The target is a protein from Opitutae annotated as a polyketide cyclase / dehydrase and lipid transport protein, and the binder is a 79-residue minibinder.

Target sequence: MNIHPLTITVSASRDTVFNFLADIENLPKWTGGWCERLMLQRGRWWALTAEGEQVVDMETSAGTGVIDFRAGSSPERFRLTPIRVVALSTRRTLVSFILIEGPDEPDEVFARRRELLQRAADTLLKRFGGGELHSVPPLAELGLN

Starting binder sequence: SDSSDDELDEAFEGFYSDDEDVDWESLQNLSESSFKIFKELKPYFSEKQLLYAFLTLFIAGSKKTGLYYKREFLRRLRQ

Predicted structure:
Amino acid sequence: MNIHPLTITVSASRDTVFNFLADIENLPKWTGGWCERLMLQRGRWWALTAEGEQVVDMETSAGTGVIDFRAGSSPERFRLTPIRVVALSTRRTLVSFILIEGPDEPDEVFARRRELLQRAADTLLKRFGGGELHSVPPLAELGLN
Amino acid sequence: SDSSDDELDEAFEGFYSDDEDVDWESLQNLSESSFKIFKELKPYFSEKQLLYAFLTLFIAGSKKTGLYYKREFLRRLRQ
């Protein structure tokens, strides 16, 4: 099982970035094509993805910059993607994503999630301007298994 | 003491930024909210995997800040 963090810095205020990401209706705008369409059915949000329809949810705390993103085939079978939004200065914001491989998730499926996350990061860097990707080599390449 | 910690520190050495006027309350909140998740992951991932993911949260800050939160993370994870 693998864990894959991704961290970017963007040239926007923390509140601007947080409010954009914490609005679940924005998922199609930034998720790199993962969320093709978002639908509200019986009080639950569903994302149409290449793997089918997935229920999506966010548990957020604006005061702490926390967005715990959940997606899965049902509310009881979800994967957690922690998102953290941190002010570095008044116009610089760090955004961190942590992809967590599920126990039954094929490695090739997880690799596609990493690719989509990279596209999402690129979209956010373009949207908010002038930022950086903080990429550390994958753990396997560091020999720290 | 574990020599694999030194290897991870070395891998991250070049990625830390040279100091910012960083909001310490925000970094503390980041550490606390992230630790809650990593504690739940402890049965499924090695300590090195968890530390690797945790350290990337702080690479936009200074090395001194990163090492402080690394030490606190390991202390709490090992309790």
């Amino acid at each position: 099982m693998n864990i894959h963090p991704l961290t970017i810095t963007v040239s926007a205020s923390r509140d601007t970035v947080f409010n954009f990401l914490a609005d679940i209706e924005n998922l199609p705008k930034w998720t790199g094509g993962w969320c093709e369409r978002l639908m509200l059915q019986r009080g639950r949000w569903w994302a149409l993805t290449a793997e089918g329809e997935q229920v999506v949810d966010m548990e957020t705390s604006a005061g702490t910059g926390v967005i715990d993103f959940r997606a899965g085939s049902s509310p009881e079978r979800f994967r957690l993607t922690p998102i953290r939004v941190v002010a570095l200065s008044t116009r610089r914001t760090l955004v961190s994503f942590i992809l967590i491989e599920g126990p039954d998730e094929p490695d090739e499926v997880f690799a596609r999630r990493r690719e989509l996350l990279q596209r999402a990061a690129d979209t956010l860097l373009k949207r908010f301007g002038g930022g950086e990707l903080h990429s550390v080599p994958p753990l396997a390449e560091l020999g720290l298994n | 003491s574990d020599s694999s910690d030194d290897e991870l520190d070395e891998a991250f050495e070049g990625f830390y930024s040279d100091d910012e006027d960083v909001d310490w309350e925000s970094l503390q909140n980041l550490s606390e909210s992230s630790f809650k998740i990593f504690k739940e992951l402890k049965p499924y991932f090695s300590e090195k995997q968890l530390l690797y993911a945790f350290l990337t949260l702080f690479i936009a800050g200074s090395k001194k800040t990163g090492l402080y939160y690394k030490r606190e993370f390991l202390r709490r994870l090992r309790q």

The site is a largely nonpolar face of the target's strands, including I3, P5, V86, L88, I98 and I100, with polar residues such as T7, R84 and S96 among them. Beside it lies the target's C-terminal stretch, from H134 to L144. Every structure and binding outcome here comes from computation, not from experiment. Each mutant carries changes to the binder and is compared with the template, the best design up to that point.

What happens with F12Y and V22H?

This mutant is predicted to destabilize the complex. In the binder's first helix, residue 12 trades the target's V136 for L142. Loop residue 22, which only grazes the target's L88 as valine, reaches V86 and L88 as histidine and hydrogen-bonds to the A87 backbone. Contacts elsewhere both come and go, leaving no clear cause, and the starting design remains the template.

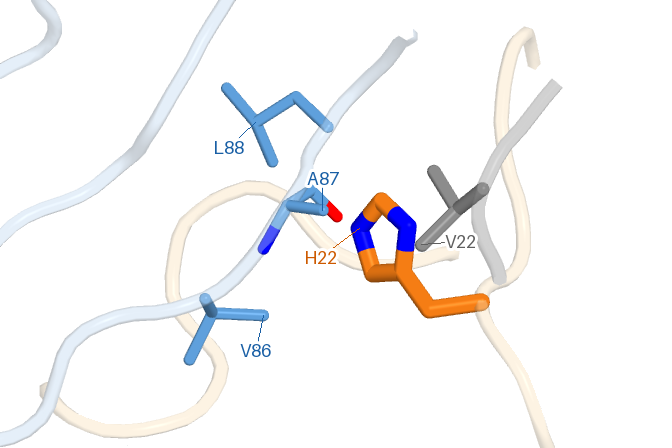
V22H beside the target's V86, A87 and L88, with the old side chain gray, the new one orange and target residues blue. In every panel, a dashed line is a polar contact in that particular model; the text follows the consensus of the predictions, so the two can differ.

How do L8M, N29Y and L41I fare together?

They are predicted to destabilize the complex and are dropped. Each position keeps its target partner: residue 8 touches L144, while residues 29 and 41, in the second helix, touch T64 and I100. The contacts do not explain the loss.

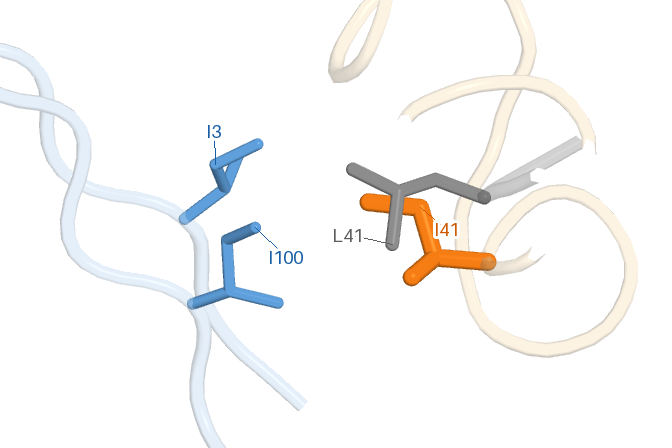
L41I with the target's I3 and I100.

What about L8I with F15Y?

The pair is predicted to stabilize the complex and becomes the template. The branched isoleucine rests against the target's L142, where leucine meets L144. Loop residue 15 keeps its ring along the target's S135, V136 and P137 and gains a hydroxyl, which may suit a partly exposed position, though it shows no new hydrogen bond to the target. This mutant alone cannot divide the credit.

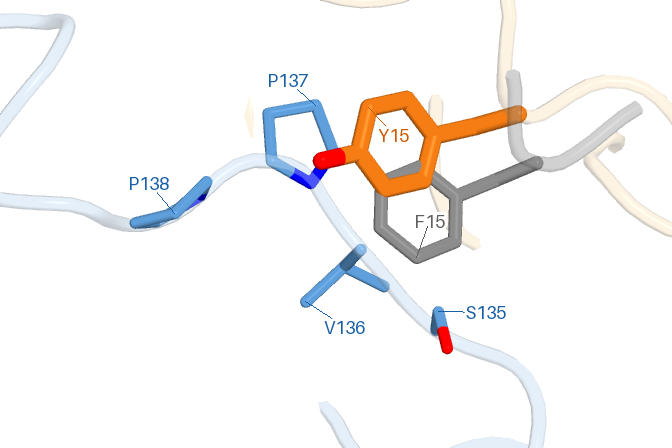
F15Y along the target's S135, V136, P137 and P138.

What comes of S33R, L57I and A60F?

The prediction is a destabilized complex, so the template stays. In the second helix, the binder's S33 hydrogen-bonds to the target's R84, whereas arginine gives up those bonds and touches the target's V66. The binder's I57 gains contact with R84 and I98, and its F60 adds V86 to L88, but its V22 and L30 lose their hold on L88 and V86 respectively. Replacing a small partner of R84 with another positive charge is a plausible cost, though it is not isolated.

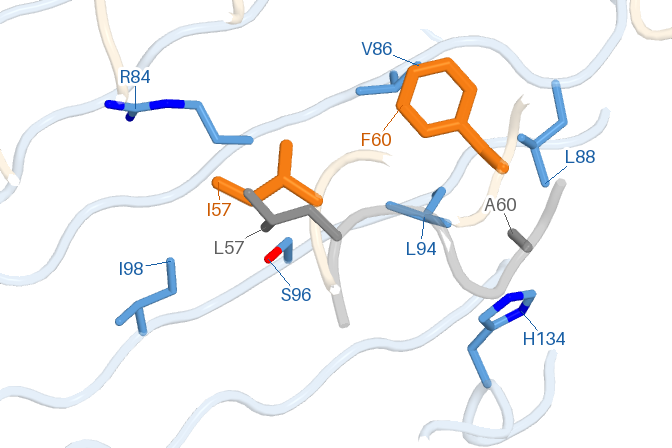
A60F and L57I among target residues including R84, V86, L88 and I98.

How does the binder respond to S17T, F45D and K48I?

This mutant is predicted to destabilize the complex severely and is set aside. No reliable bound arrangement emerges, so only the old contacts can be read. The binder's S17 merely brushes the target's H134, but loop residue F45 covers M1, N2, I3 and I100. K48, in the third helix, lies against the target's L142 and L144 and hydrogen-bonds to the L142 backbone. Aspartate would put a charge on a greasy patch, and isoleucine cannot make lysine's side-chain bond, so either could contribute.

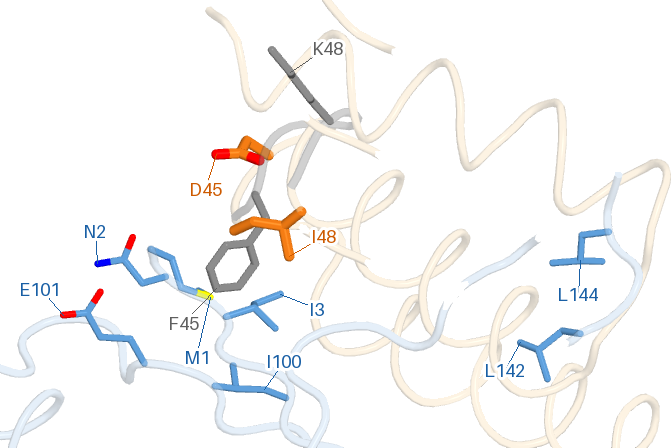
F45D and K48I with target residues including M1, I3, I100, L142 and L144.

What does F38E do alone?

It is predicted to destabilize the complex sharply and is not kept. From the second helix, phenylalanine presses against the target's I98, while glutamate finds no lasting partner. The binder's F54 now touches I98, but its S33 loses a hydrogen bond to R84 and its E7 leaves L142. A carboxylate is costly to take out of water, which probably makes it a poor match for this nonpolar spot.

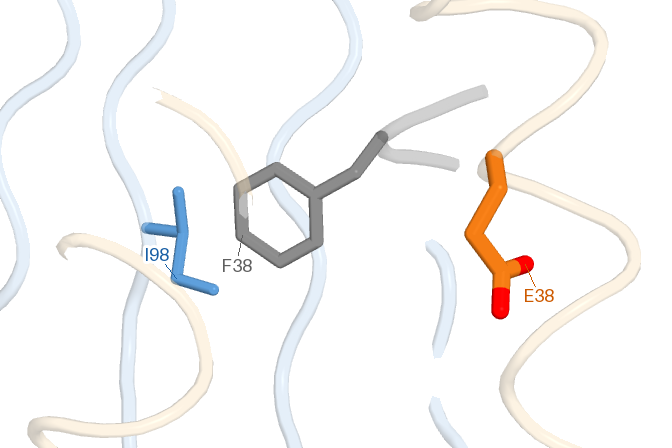
F38E near the target's I98.

What is the effect of L30V, I37R and F38W?

Together these second-helix changes are predicted to destabilize the complex, leaving the template in place. The binder's V30 still meets the target's R84 and V86, and W38 still meets I98. At position 37, isoleucine covers the target's L80 and P82. Arginine keeps L80 and forms a salt bridge with D68, but loses P82 and sits near the positive R84. Repulsion may offset the bridge, although the other changes could also be responsible.

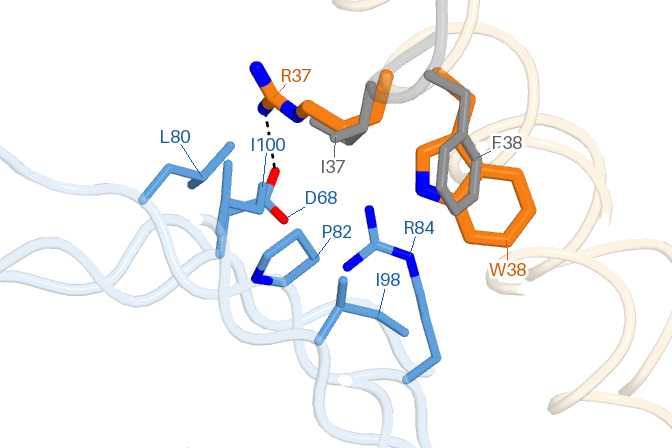
I37R and F38W with target residues including D68, L80, P82, R84 and I98.

And I37S by itself?

The complex is predicted to be destabilized, and the template keeps its isoleucine. Serine hydrogen-bonds to the target's D68 and R84 but leaves L80 and P82. As with arginine, new polar contacts come with less nonpolar cover, suggesting that the cover is worth more here.

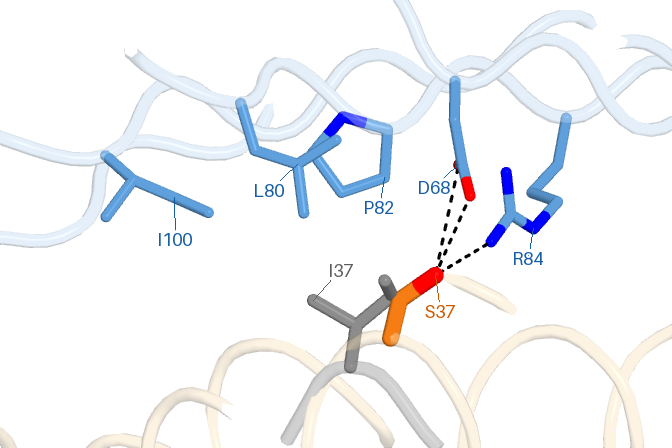
I37S among the target's D68, L80, P82, R84 and I100.

What does L57Q bring?

This change is predicted to stabilize the complex and joins the template. In the third helix, leucine only skims the target's L94, S96 and I98. Glutamine lies against S96 and I98 and hydrogen-bonds to S96, while the binder's A53 gains contact with P5. The likely advantage is that the amide gives a target hydroxyl a partner at little cost in packing.

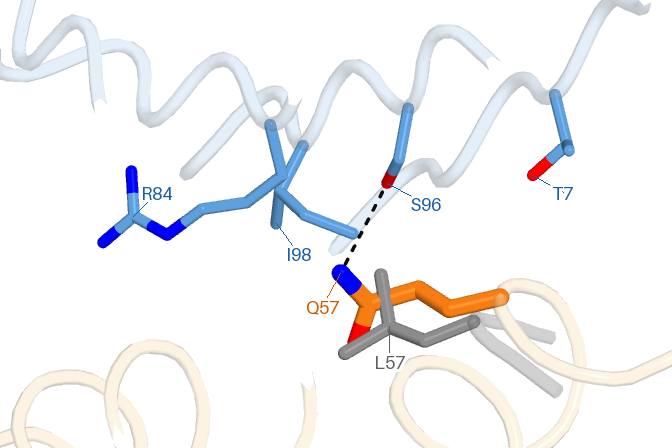
L57Q with the target's T7, R84, S96 and I98.

How does A53V compare?

Predicted stability is essentially unchanged, so alanine stays. At this third-helix position alanine touches the target's P5, and valine adds I3 and I98. However, the binder's Q57 loses I98, and its Q49 loses a hydrogen bond to the M1 backbone while gaining contact with L144. The gains and losses may cancel.

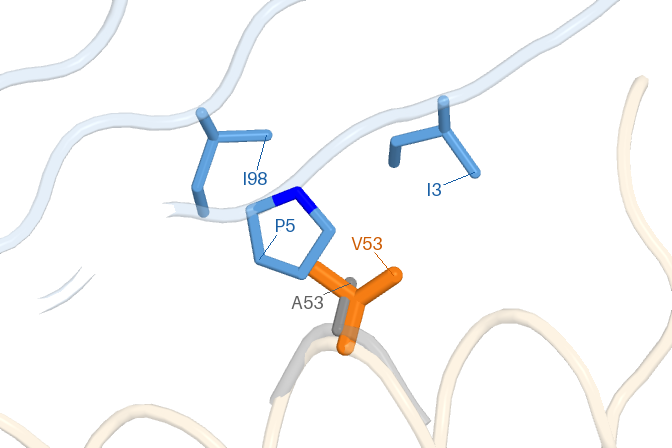
A53V facing the target's I3, P5 and I98.

What follows from Y15F, D21E and S33N?

The combination is predicted to destabilize the complex and is discarded. The binder's F15 keeps tyrosine's target partners, and loop residue 21 stays at the fringe of the target's L88. Asparagine at 33 keeps the backbone hydrogen bond to the target's R84 but loses serine's other bond and its close fit there, touching V66 instead. That loss or the missing tyrosine hydroxyl could matter, but neither is isolated.

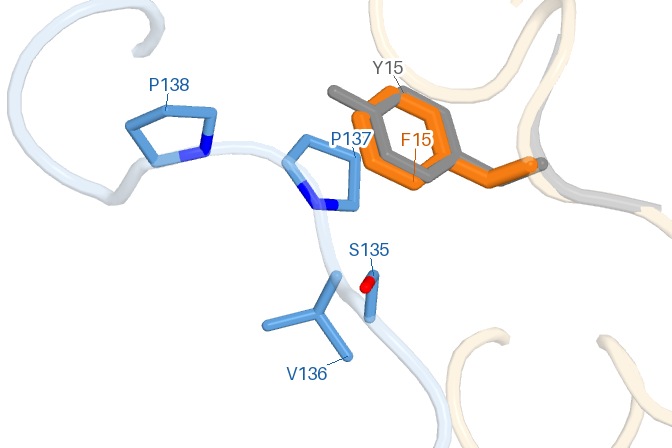
Y15F beside the target's S135, V136, P137 and P138.

What happens with Y44R?

The predicted complex is about as stable as before, and the template is retained. Tyrosine in this binder loop hardly reaches the target's M1, whereas arginine rests on it and hydrogen-bonds to the E101 backbone. Polar contacts also appear elsewhere, including a salt bridge from the binder's D19 to the target's R92, while the binder's N29 leaves T64. Such bonds at the rim may add little because water competes for them.

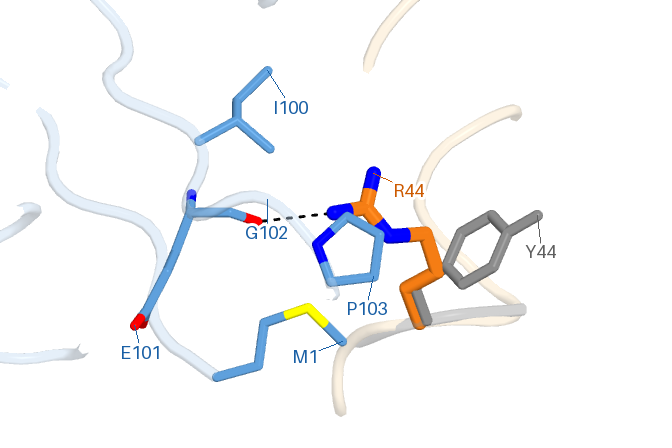
Y44R near the target's M1, I100, E101, G102 and P103.

How do L41T and A53F work out?

A large destabilization of the complex is predicted, and neither is adopted. The binder's L41 lies against the target's I100, a contact the shorter, more polar threonine does not maintain. Phenylalanine at 53 touches the target's I3 instead of P5, and the binder's S33 and F45 lose some contact with R84 and N2. Lost cover on I100, crowding by the ring, or both may be responsible.

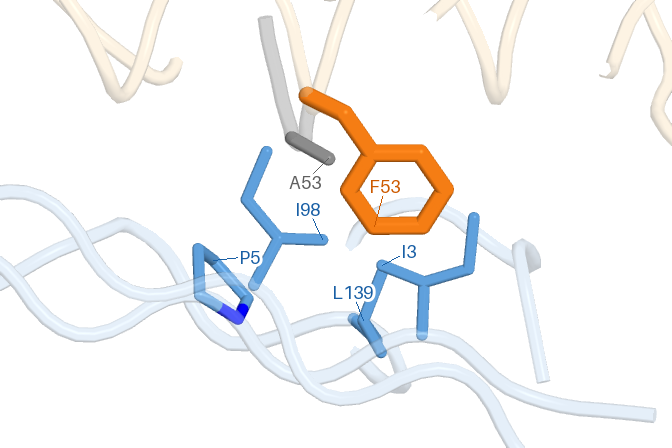
A53F with the target's I3, P5, I98 and L139.

What about Y15F combined with Y52Q and I59M?

This mutant is predicted to destabilize the complex greatly and is not carried forward. Its placement on the target is too uncertain to assign contacts. In the template, Y15 lines the target's S135 to P137 and loop residue I59 touches H134. The third helix's Y52 spans the target's P5, P137, L139, L142 and L144 and hydrogen-bonds to the P137 backbone. Glutamine lacks that broad ring, making Y52Q the likeliest cause, though not a proven one.

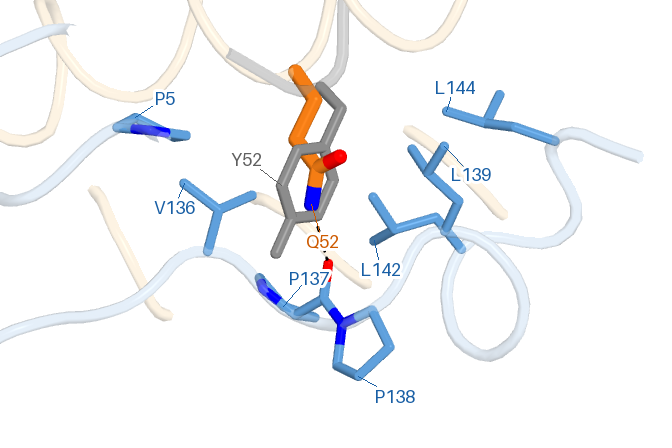
Y52Q among target residues including P5, P137, L139, L142 and L144.

What do T56A, G61F and G66A do?

They are predicted to stabilize the complex, and all enter the template. In the third helix, residue 56 gives up the target's V136 but keeps P5 and its backbone hydrogen bond to T7. Loop residue 61, without a lasting contact as glycine, covers the target's L88 and L94 as phenylalanine. The binder's I59 gains T7, while its A53 loses P5. Position 66, in the binder's fourth helix, has no persistent target partner either way, though alanine generally favors helices. The new nonpolar cover is an appealing explanation, but the credit cannot be separated.

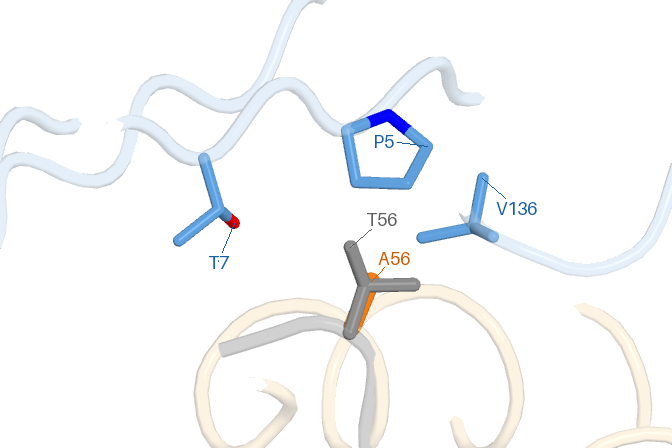
T56A with the target's P5, T7 and V136.

What is the result of I8L?

It is predicted to leave the stability of the complex about the same, so isoleucine stays. Both side chains touch the target's L142. This suggests that the earlier gain from L8I with F15Y owes more to the tyrosine, although the template has changed since then.

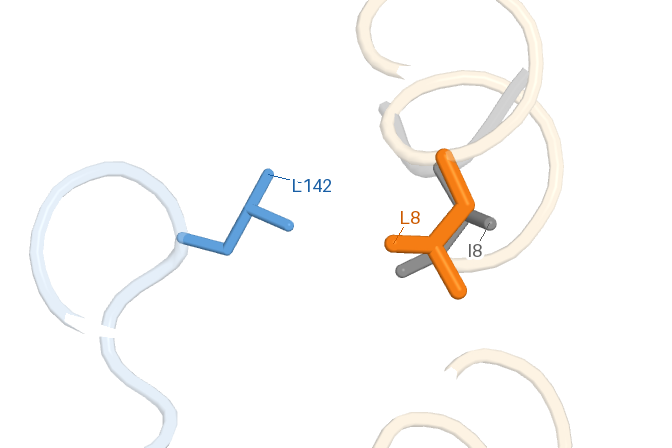
I8L beside the target's L142.

The best design overall carries L8I, F15Y, T56A, L57Q, G61F and G66A. It is predicted to form a much more stable complex than the starting binder, with a confidently modelled interface.

Final binder sequence: SDSSDDEIDEAFEGYYSDDEDVDWESLQNLSESSFKIFKELKPYFSEKQLLYAFLAQFIAFSKKTALYYKREFLRRLRQ

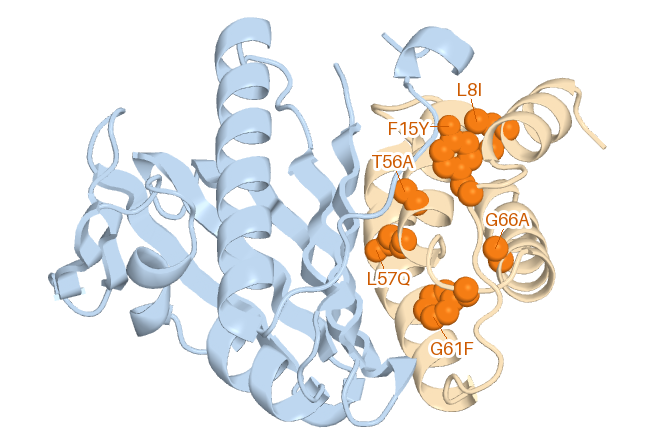
The whole final complex, with the target pale blue, the binder pale orange and side chains that differ from the start shown as orange spheres.

For this target, the predictions favor nonpolar cover across the strands, with the binder's I37 on L80 and P82 and its F38 on I98, the cases best supported by single changes. Combined changes also point to the binder's L41 on I100, F45 over the target's N-terminus and F61 on L88 and L94. The target's C-terminal stretch appears to suit the binder's aromatic Y15 and Y52, with K48 alongside and either isoleucine or leucine at position 8.

Polar side chains are favored where they meet a partner without sacrificing nonpolar cover, as with the binder's Q57 at the target's S96 and probably its S33 at R84. Binder position 53 accepts alanine or valine. The predictions argue against a negative charge at 38 and against trading I37 for polar contacts. More tentatively, they discourage polar replacements at 41, 45 and 52, a bulky ring at 53, and arginine near the target's R84.